Student: The target is a cupin domain-containing protein from Pandoraea.

Target sequence: MTAPALITFAPAQAGEAIFDHPAQARRLEGNPQRVTRPFYTDALGEFDCGEWTCEPGAWRIAFGPHRQEYFSVIEGRIRISDLDGNASEFGPGDACVIPAGFEGVFEVVEPVRKHFVMFERKAQS

Starting binder sequence: MKSEIFDQIFTVLSVKKKKDQDGDEIILASFKGKDLETGEEEKFNAVMHLGGKNPEVTLSNGDESATLSLAEFKELIKNR

The two are predicted to dock like this:
């Protein structure tokens, strides 16, 4: 048996940056560039964490029944609203869980950097 | 990133069908290309959203990115 090593969020341990944008059908404001720097993904792809940056903009999100995210904001400001229009804002030092099944709007108010953990349960074999 | 490097030797490093952070289906591909003028090798990624009539590709080398139509991306990698 091999004991796993710790994975720190030191810049040298990041995987290659992945640049993307929200799909066109989701966009509500702008076409913000998102950059994901992965630090760790488990063997089944259920637990995925890293660092993320995003330009100002807004898009719709709808998490499925098995997908949820924890994040903490390092820089910038995020605003998340649900379908009823209730909104919360998150700035440096704030954290949030977007639970499974959540639907709403994700808005980047000020250019943001966050640490995140995305968890999505996969079917067991 | 120079979108006009047309006579590169491209090596596919990986191609994965997956979902982006919003749950939309994408193709995430990694390539290695050789710069025509310098002979230097460069690794880049392409994120392609599946579906839609005019899908977009975000191409990056880890430092910079550009968004292309799928047609523009195909032309870029075709080795004219």
């Amino acid at each position: 048996m091999t004991a796993p090593a710790l994975i720190t969020f030191a810049p040298a341990q990041a995987g290659e940056a992945i640049f993307d944008h929200p799909a066109q059908a989701r966009r509500l404001e702008g076409n913000p560039q998102r950059v994901t720097r992965p630090f760790y993904t488990d063997a089944l792809g259920e637990f995925d964490c890293g660092e993320w940056t995003c330009e100002p903009g807004a898009w719709r999100i709808a998490f499925g029944p098995h997908r949820q995210e924890y994040f903490s904001v390092i820089e910038g400001r995020i605003r998340i609203s649900d379908l009823d229009g209730n909104a919360s804002e998150f700035g440096p030092g704030d954290a949030c869980v977007i639970p499974a099944g959540f639907e709403g709007v994700f808005e980047v108010v000020e250019p943001v950097r966050k640490h995140f953990v995305m968890f999505e349960r996969k079917a067991q074999s | 990133m120079k979108s006009e490097i047309f006579d590169q030797i491209f090596t596919v490093l990986s191609v994965k069908k997956k979902k982006d952070q919003d749950g939309d289906e994408i193709i995430l591909a990694s390539f290695k290309g050789k710069d025509l003028e310098t002979g230097e090798e460069e690794k880049f990624n392409a994120v392609m959203h599946l579906g839609g009539k005019n899908p977009e590709v975000t191409l990056s080398n880890g430092d910079e990115s550009a968004t292309l139509s799928l047609a523009e991306f195909k032309e870029l990698i075709k080795n004219r």

Tutor: All structures and changes in binding here come from computation, not from measurement.

Student: What does Ser60Lys do in strand 4 of the binder?

Tutor: It makes a poorer predicted binder. Lysine lies against target Phe19 just as serine does, but binder Gln21 loses its hydrogen bonds to target Arg34 and Trp52 and meets Phe116 and Met118. The longer side chain may shift how the binder sits. The starting sequence remains the working design.

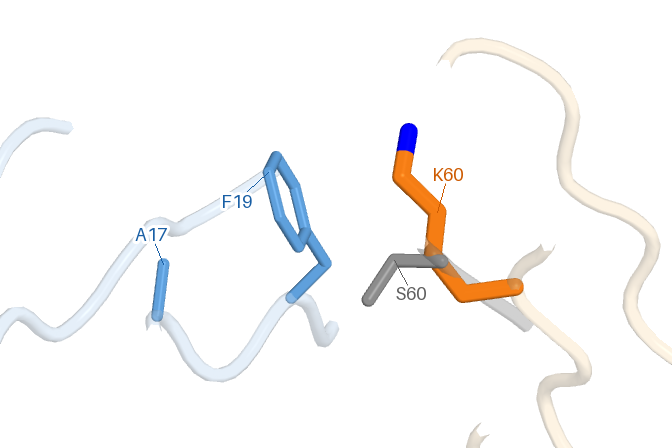
Ser60Lys beside target Ala17 and Phe19, with the old side chain in gray, the new one in orange and target residues in blue. Dashes in these pictures mark polar contacts in a single prediction; some don't hold up in repeat predictions, and the text doesn't count them.

Student: What about Gln21Tyr, in the loop after strand 1?

Tutor: Computed binding is about the same. Glutamine hydrogen-bonds to target Arg34 and Trp52, whereas tyrosine rests against target Thr36, Phe116 and Met118. Both make a backbone hydrogen bond to target Arg67. The new packing may just offset the lost polar contacts, and the swap is not kept.

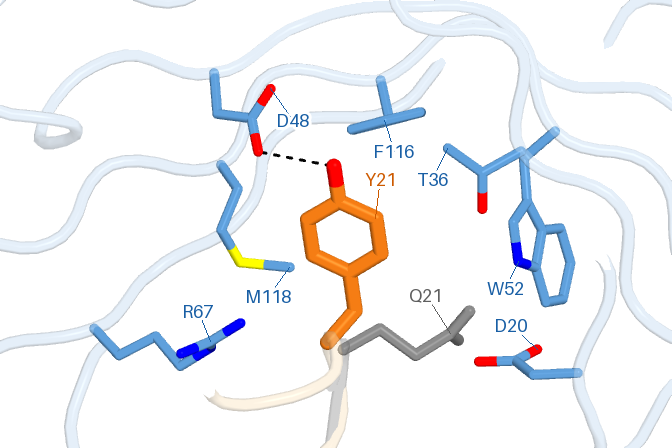
Gln21Tyr among target Thr36, Trp52, Arg67, Phe116 and Met118.

Student: And Gln21His together with Met48His?

Tutor: This mutant is a better predicted binder, and both swaps enter the working design. Binder His21 gives up the hydrogen bonds to target Arg34 and Trp52 for new ones to Glu69 and Lys114, while nestling against Trp52, Phe116 and Met118. A compact ring that can both donate and accept hydrogen bonds plausibly suits this partly charged, partly hydrophobic pocket. Binder residue 48, in strand 3, has no lasting target contact either way, but the effects of the two swaps cannot be separated.

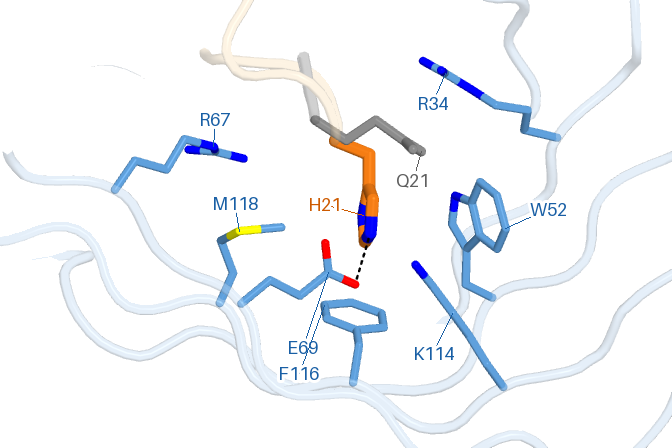
Gln21His with target Trp52, Glu69, Lys114, Phe116 and Met118.

Student: How does Asp20Thr, in the binder's first strand, compare with that?

Tutor: Computed binding goes down sharply. Threonine keeps the backbone hydrogen bond to target Arg67 but cannot form the salt bridge to target Arg34, and binder Asp22 no longer leans on target Arg26. The salt bridge seems to be worth much more than relief from the nearby negative charge of the target's own Asp20.

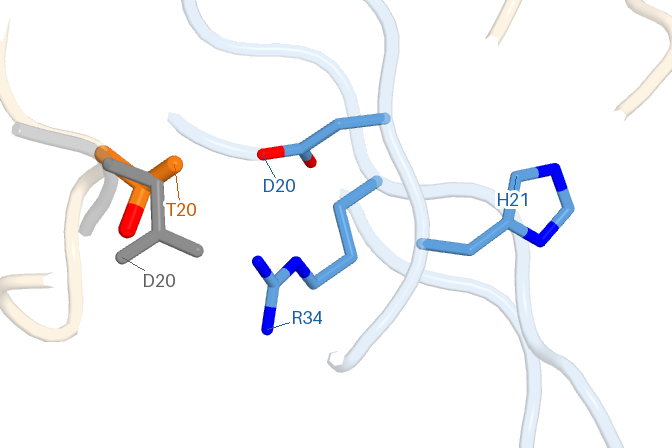
Binder Asp20Thr near target Asp20, His21 and Arg34.

Student: What happens with Val47Met in strand 3 plus Asp63Val in a loop?

Tutor: The pair is expected to reduce affinity. Methionine touches target Asp20 as valine does, and binder residue 63 only grazes target Phe19 in either form. Binder Thr58 loses its contact with target Asp20, so the swaps appear to disturb the fit without adding anything. Neither can be blamed individually.

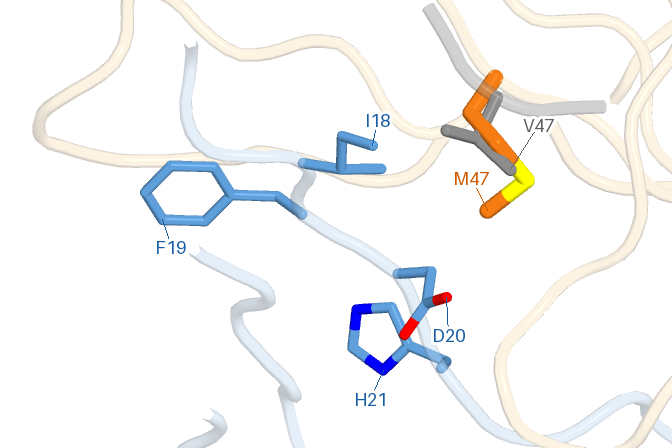
Val47Met alongside target Ile18, Phe19, Asp20 and His21.

Student: And the binder swaps Asp20His and Leu28Gly?

Tutor: They are computed to be strongly unfavorable, and the mutant cannot be placed reliably on the target. Histidine lacks the negative charge that pairs with target Arg34, and glycine removes the strand 2 side chain that covers target Ile18. Either loss could contribute.

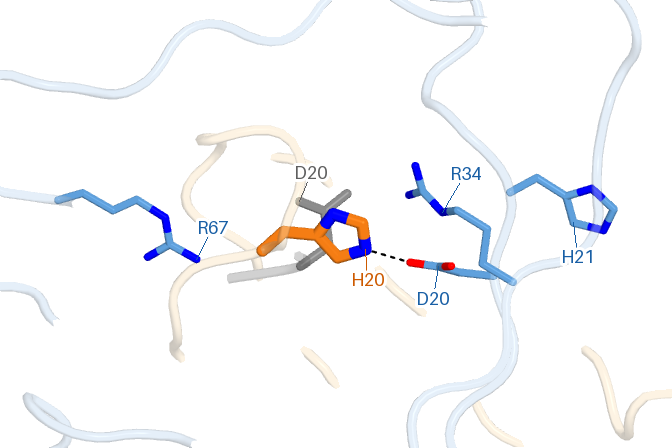
Binder Asp20His with target Asp20, His21, Arg34 and Arg67.

Student: What does His49Tyr do in strand 3?

Tutor: Computed binding goes down. Tyrosine stays against target Ala23 and adds a hydrogen bond to the backbone of target His21. However, packing is lost between binder Asp24 and target Arg26, and between binder Val47 and target Asp20. Making room for the larger ring may cost more than the new bond returns.

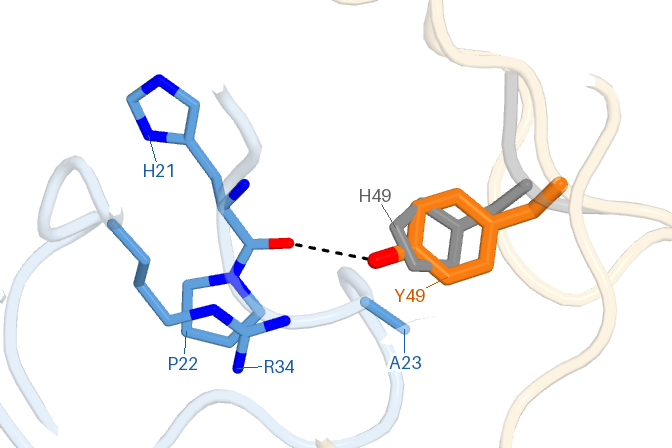
His49Tyr beside target His21, Pro22, Ala23 and Arg34.

Student: How about Val57Ile in strand 4?

Tutor: That mutant is a poorer predicted binder. Neither side chain is in steady contact with the target, so the interface contacts do not explain the result.

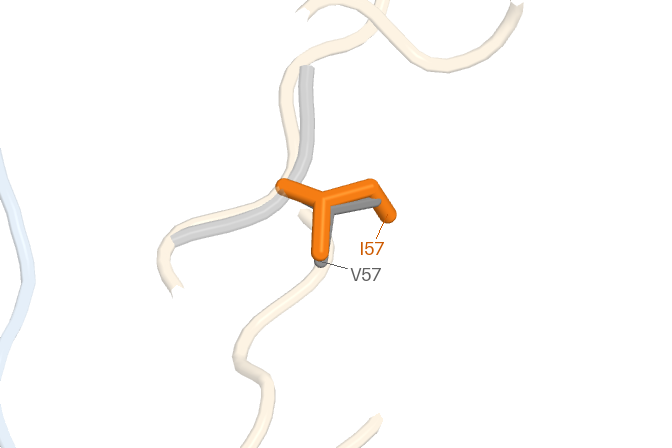
Val57Ile, with no target residue near enough to be drawn.

Student: What comes of the binder loop swaps His21Trp and Asp63Thr?

Tutor: Together they are computed to be unfavorable. Tryptophan lies against target Arg34, Trp52, Trp59, Ile61 and Phe106, but lacks histidine's hydrogen bonds to Glu69 and Lys114. Binder Thr63 loses a faint contact with target Phe19. Other contacts rearrange: binder Asp22 gains a salt bridge to target Arg26, while binder Lys19 loses one to target Glu120. Bulk may be a poor substitute for histidine's polar fit, though the second swap clouds that reading.

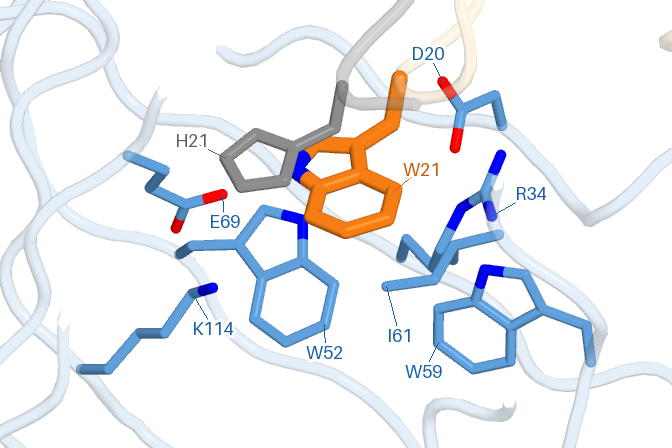
Binder His21Trp among target Arg34, Trp52, Trp59, Ile61, Glu69 and Lys114.

Student: And Asp22Glu, next to binder His21 in the loop?

Tutor: It is expected to reduce affinity. Like aspartate, glutamate touches target Arg26, forms a salt bridge with Arg34 and hydrogen-bonds to Trp59, and it also presses against that tryptophan. No lost contact explains the drop; perhaps the longer chain reaches the same partners less comfortably.

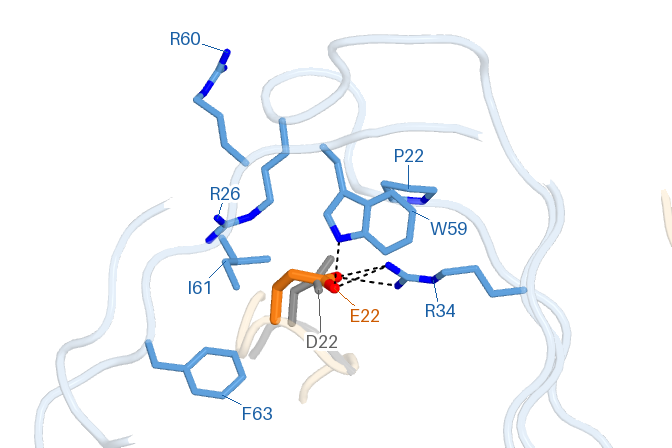
Asp22Glu near target Arg26, Arg34 and Trp59.

Student: What if Asp22Tyr comes with Asp24Glu in strand 2?

Tutor: The result is a much poorer predicted binder. Tyrosine sits among target Trp52, Trp59, Ile61, Phe63 and Phe106 and hydrogen-bonds to Lys114, but the salt bridge to Arg34 and the hydrogen bond to Trp59 are gone. Binder Glu24 preserves the salt bridge to target Arg26. That makes position 22 the likelier cause, although this mutant does not isolate it.

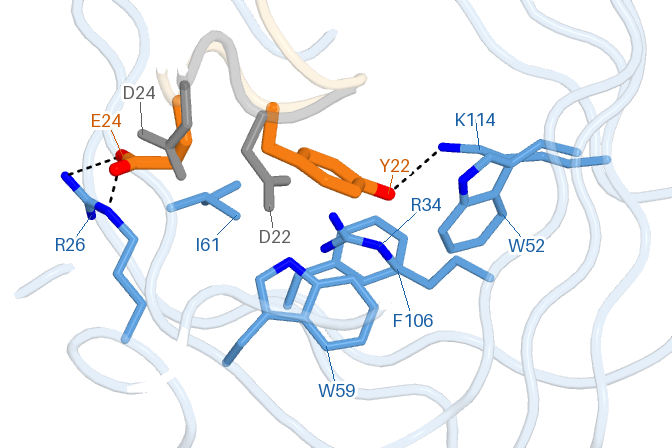
Asp22Tyr and Asp24Glu with target Arg26, Arg34, Trp52, Trp59 and Lys114.

Student: And Asp22Arg alone?

Tutor: Computed binding falls steeply, and no trustworthy bound arrangement emerges. The swap replaces a short acid with a long, positive side chain at a spot beside target Arg26 and Arg34, so repulsion and crowding are plausible causes.

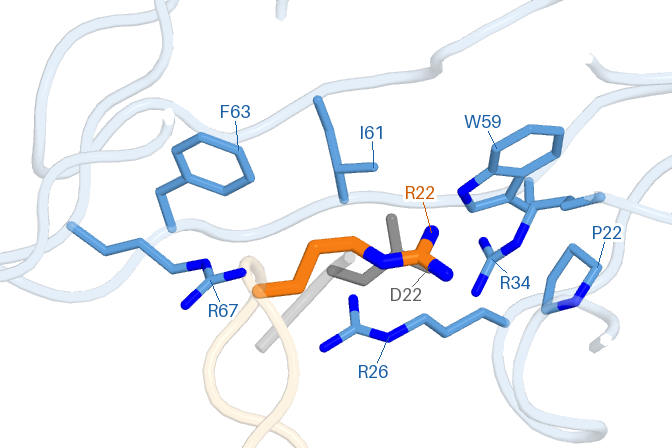
Asp22Arg laid onto the earlier design's pose, near target Arg26, Arg34 and Trp59.

Student: What about Gly23Ser in strand 2 with Asn45Arg in strand 3?

Tutor: They are expected to reduce affinity greatly, and the mutant's position on the target is uncertain. In the working design, Gly23 only brushes target Arg67, and Asn45 only brushes target Glu16 and Ala17, so those contacts explain little. The turn may need glycine's flexibility, or arginine may not fit.

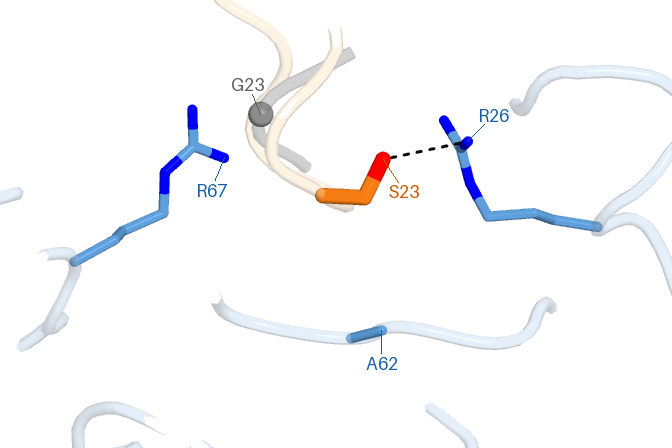
Gly23Ser beside target Arg26, Ala62 and Arg67.

Student: How does Glu56Gln fare in strand 4?

Tutor: It is computed to be unfavorable. Glutamate forms a salt bridge with target Arg27, while glutamine makes only a glancing contact with target Asn31. Since the side chains are nearly the same size, the charge is probably what matters.

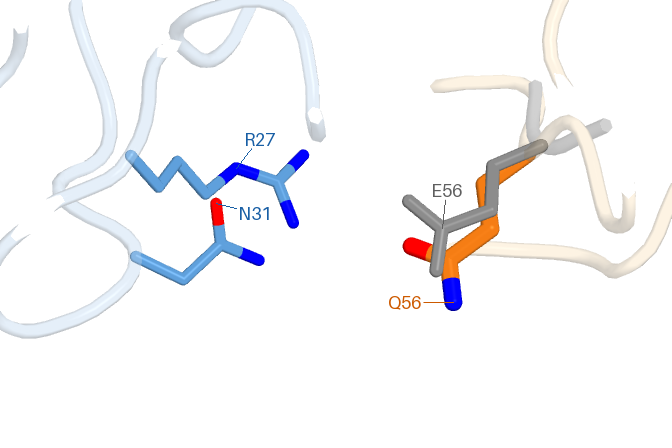
Glu56Gln with target Arg27 and Asn31.

Student: And Gly62Ala, in the loop after that strand?

Tutor: Predicted affinity is essentially unchanged. Glycine skims target Phe19 and Arg37, and alanine adds only a light touch on Ala17. The methyl group seems to be tolerated without doing much, and the working design keeps glycine.

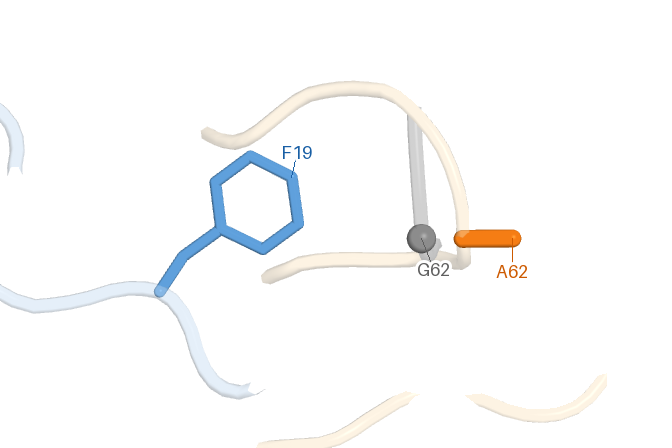
Gly62Ala near target Phe19.

Student: What do Asp22Ala and Leu28Val do together?

Tutor: They give a poorer predicted binder. Alanine touches target Arg26 and Ile61 but cannot make aspartate's polar links to Arg34 and Trp59. Binder His21 also loses hold of target Glu69 and Met118. Valine still reaches target Ile18, and binder Asn45 gains contacts with target Phe19. The losses around the loop may outweigh those gains, though valine could share the responsibility.

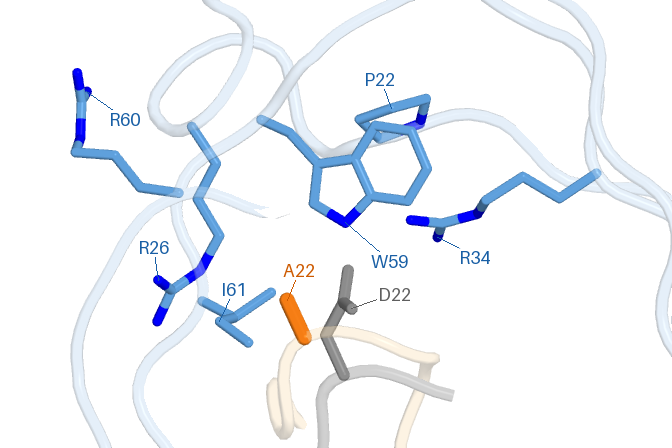
Asp22Ala among target Arg26, Arg34, Trp59 and Ile61.

Student: What about Ser65Pro, in the loop before strand 5?

Tutor: Computed binding goes up, and the swap joins the working design. Serine touches target Phe19 and hydrogen-bonds to Gln33, whereas proline rests on target His21. Binder Ser60 now hydrogen-bonds to target Gln33, and binder Asn45 lies against target Phe19 and bonds to its backbone, although binder Thr58 loses contact with target Phe19 and Asp20. Proline's rigid ring may hold the loop in a shape that seats its neighbors better.

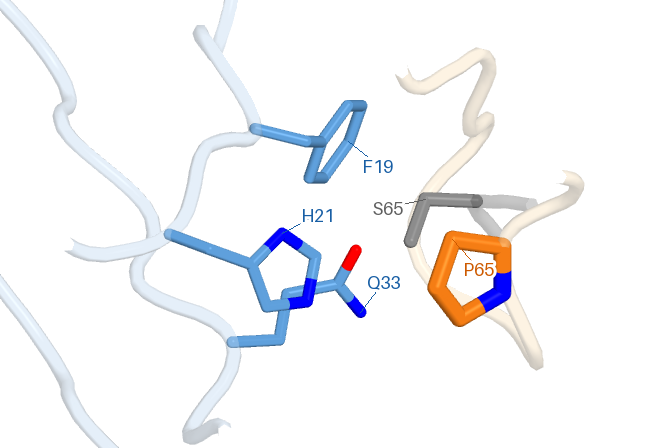
Ser65Pro beside target Phe19, His21 and Gln33.

Student: On that background, what does Asn45Thr do?

Tutor: It is expected to reduce affinity by a large margin. Threonine still touches target Phe19 but misses the hydrogen bond to its backbone, and binder Asp63 loses its backbone hydrogen bond to target Gln33. The shorter, branched side chain probably cannot reach where asparagine's amide does.

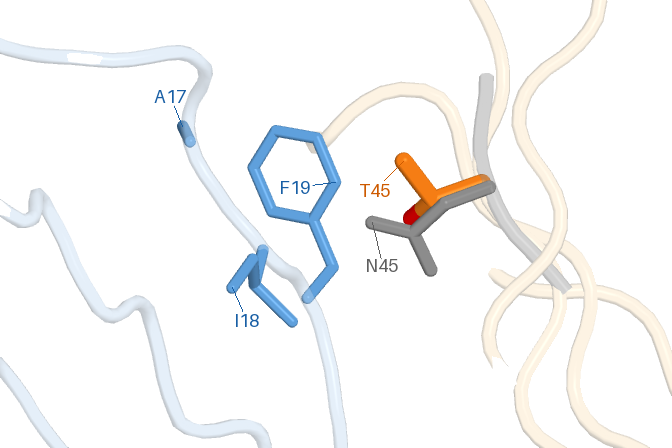
Asn45Thr along target Ala17, Ile18 and Phe19.

Student: And Asp22Trp with Asn45Pro?

Tutor: This mutant is a far poorer predicted binder, with no dependable model of the complex. Tryptophan removes the charge that pairs with target Arg34. Proline removes the amide that bonds to target Phe19, and it tends to disrupt strands. Either swap could account for the drop.

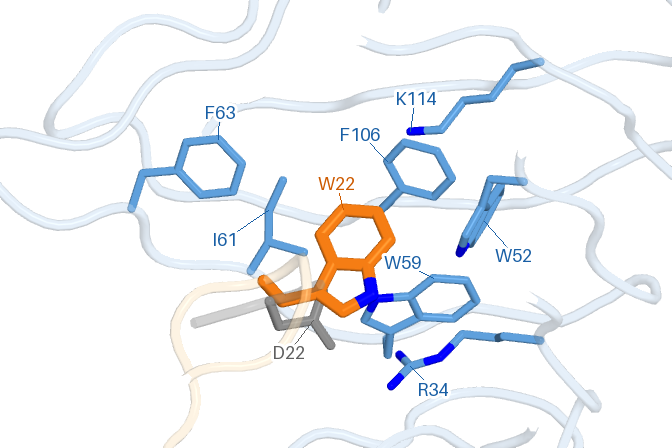
Asp22Trp with target Arg34, Trp52, Trp59, Ile61 and Phe63.

Student: Which design is best overall?

Tutor: The one carrying Gln21His, Met48His and Ser65Pro. It is a far better predicted binder than the start, and its interface is modelled with confidence.

Final binder sequence: MKSEIFDQIFTVLSVKKKKDHDGDEIILASFKGKDLETGEEEKFNAVHHLGGKNPEVTLSNGDEPATLSLAEFKELIKNR

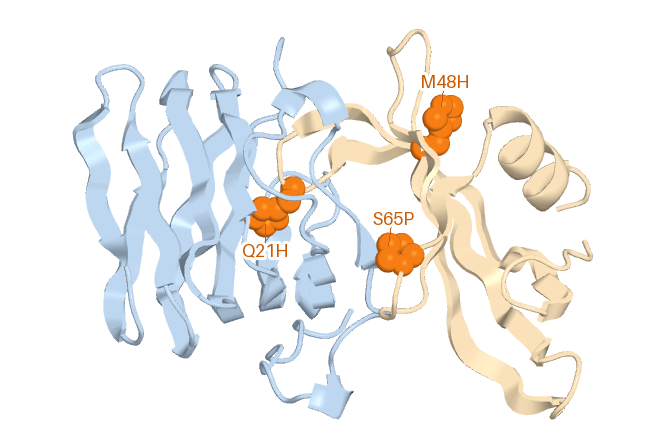
The whole final complex, with the target in pale blue, the binder in pale orange and the side chains that differ from the start as orange spheres.

Student: So what does this target want from a binder?

Tutor: The predictions favor acids facing the target's arginines: binder Asp20 and Asp22 at target Arg34, and binder Glu56 at target Arg27. Binder Asp24 likewise pairs with target Arg26, though no mutant removes its charge. At binder position 21 they favor histidine, which bonds to target Glu69 and Lys114 inside a hydrophobic lining, with the caveat that it arrives together with His48.

Around target Phe19, His21 and Gln33, they favor a binder with asparagine at 45 to reach the target backbone, a small serine at 60 and proline at 65.

They argue against removing the binder's negative charge at 20, 22 or 56, lengthening the side chain at 22, or adding bulk at 49 or 60. Extra aromatic packing does not appear to repay the loss of a well-placed salt bridge on this target.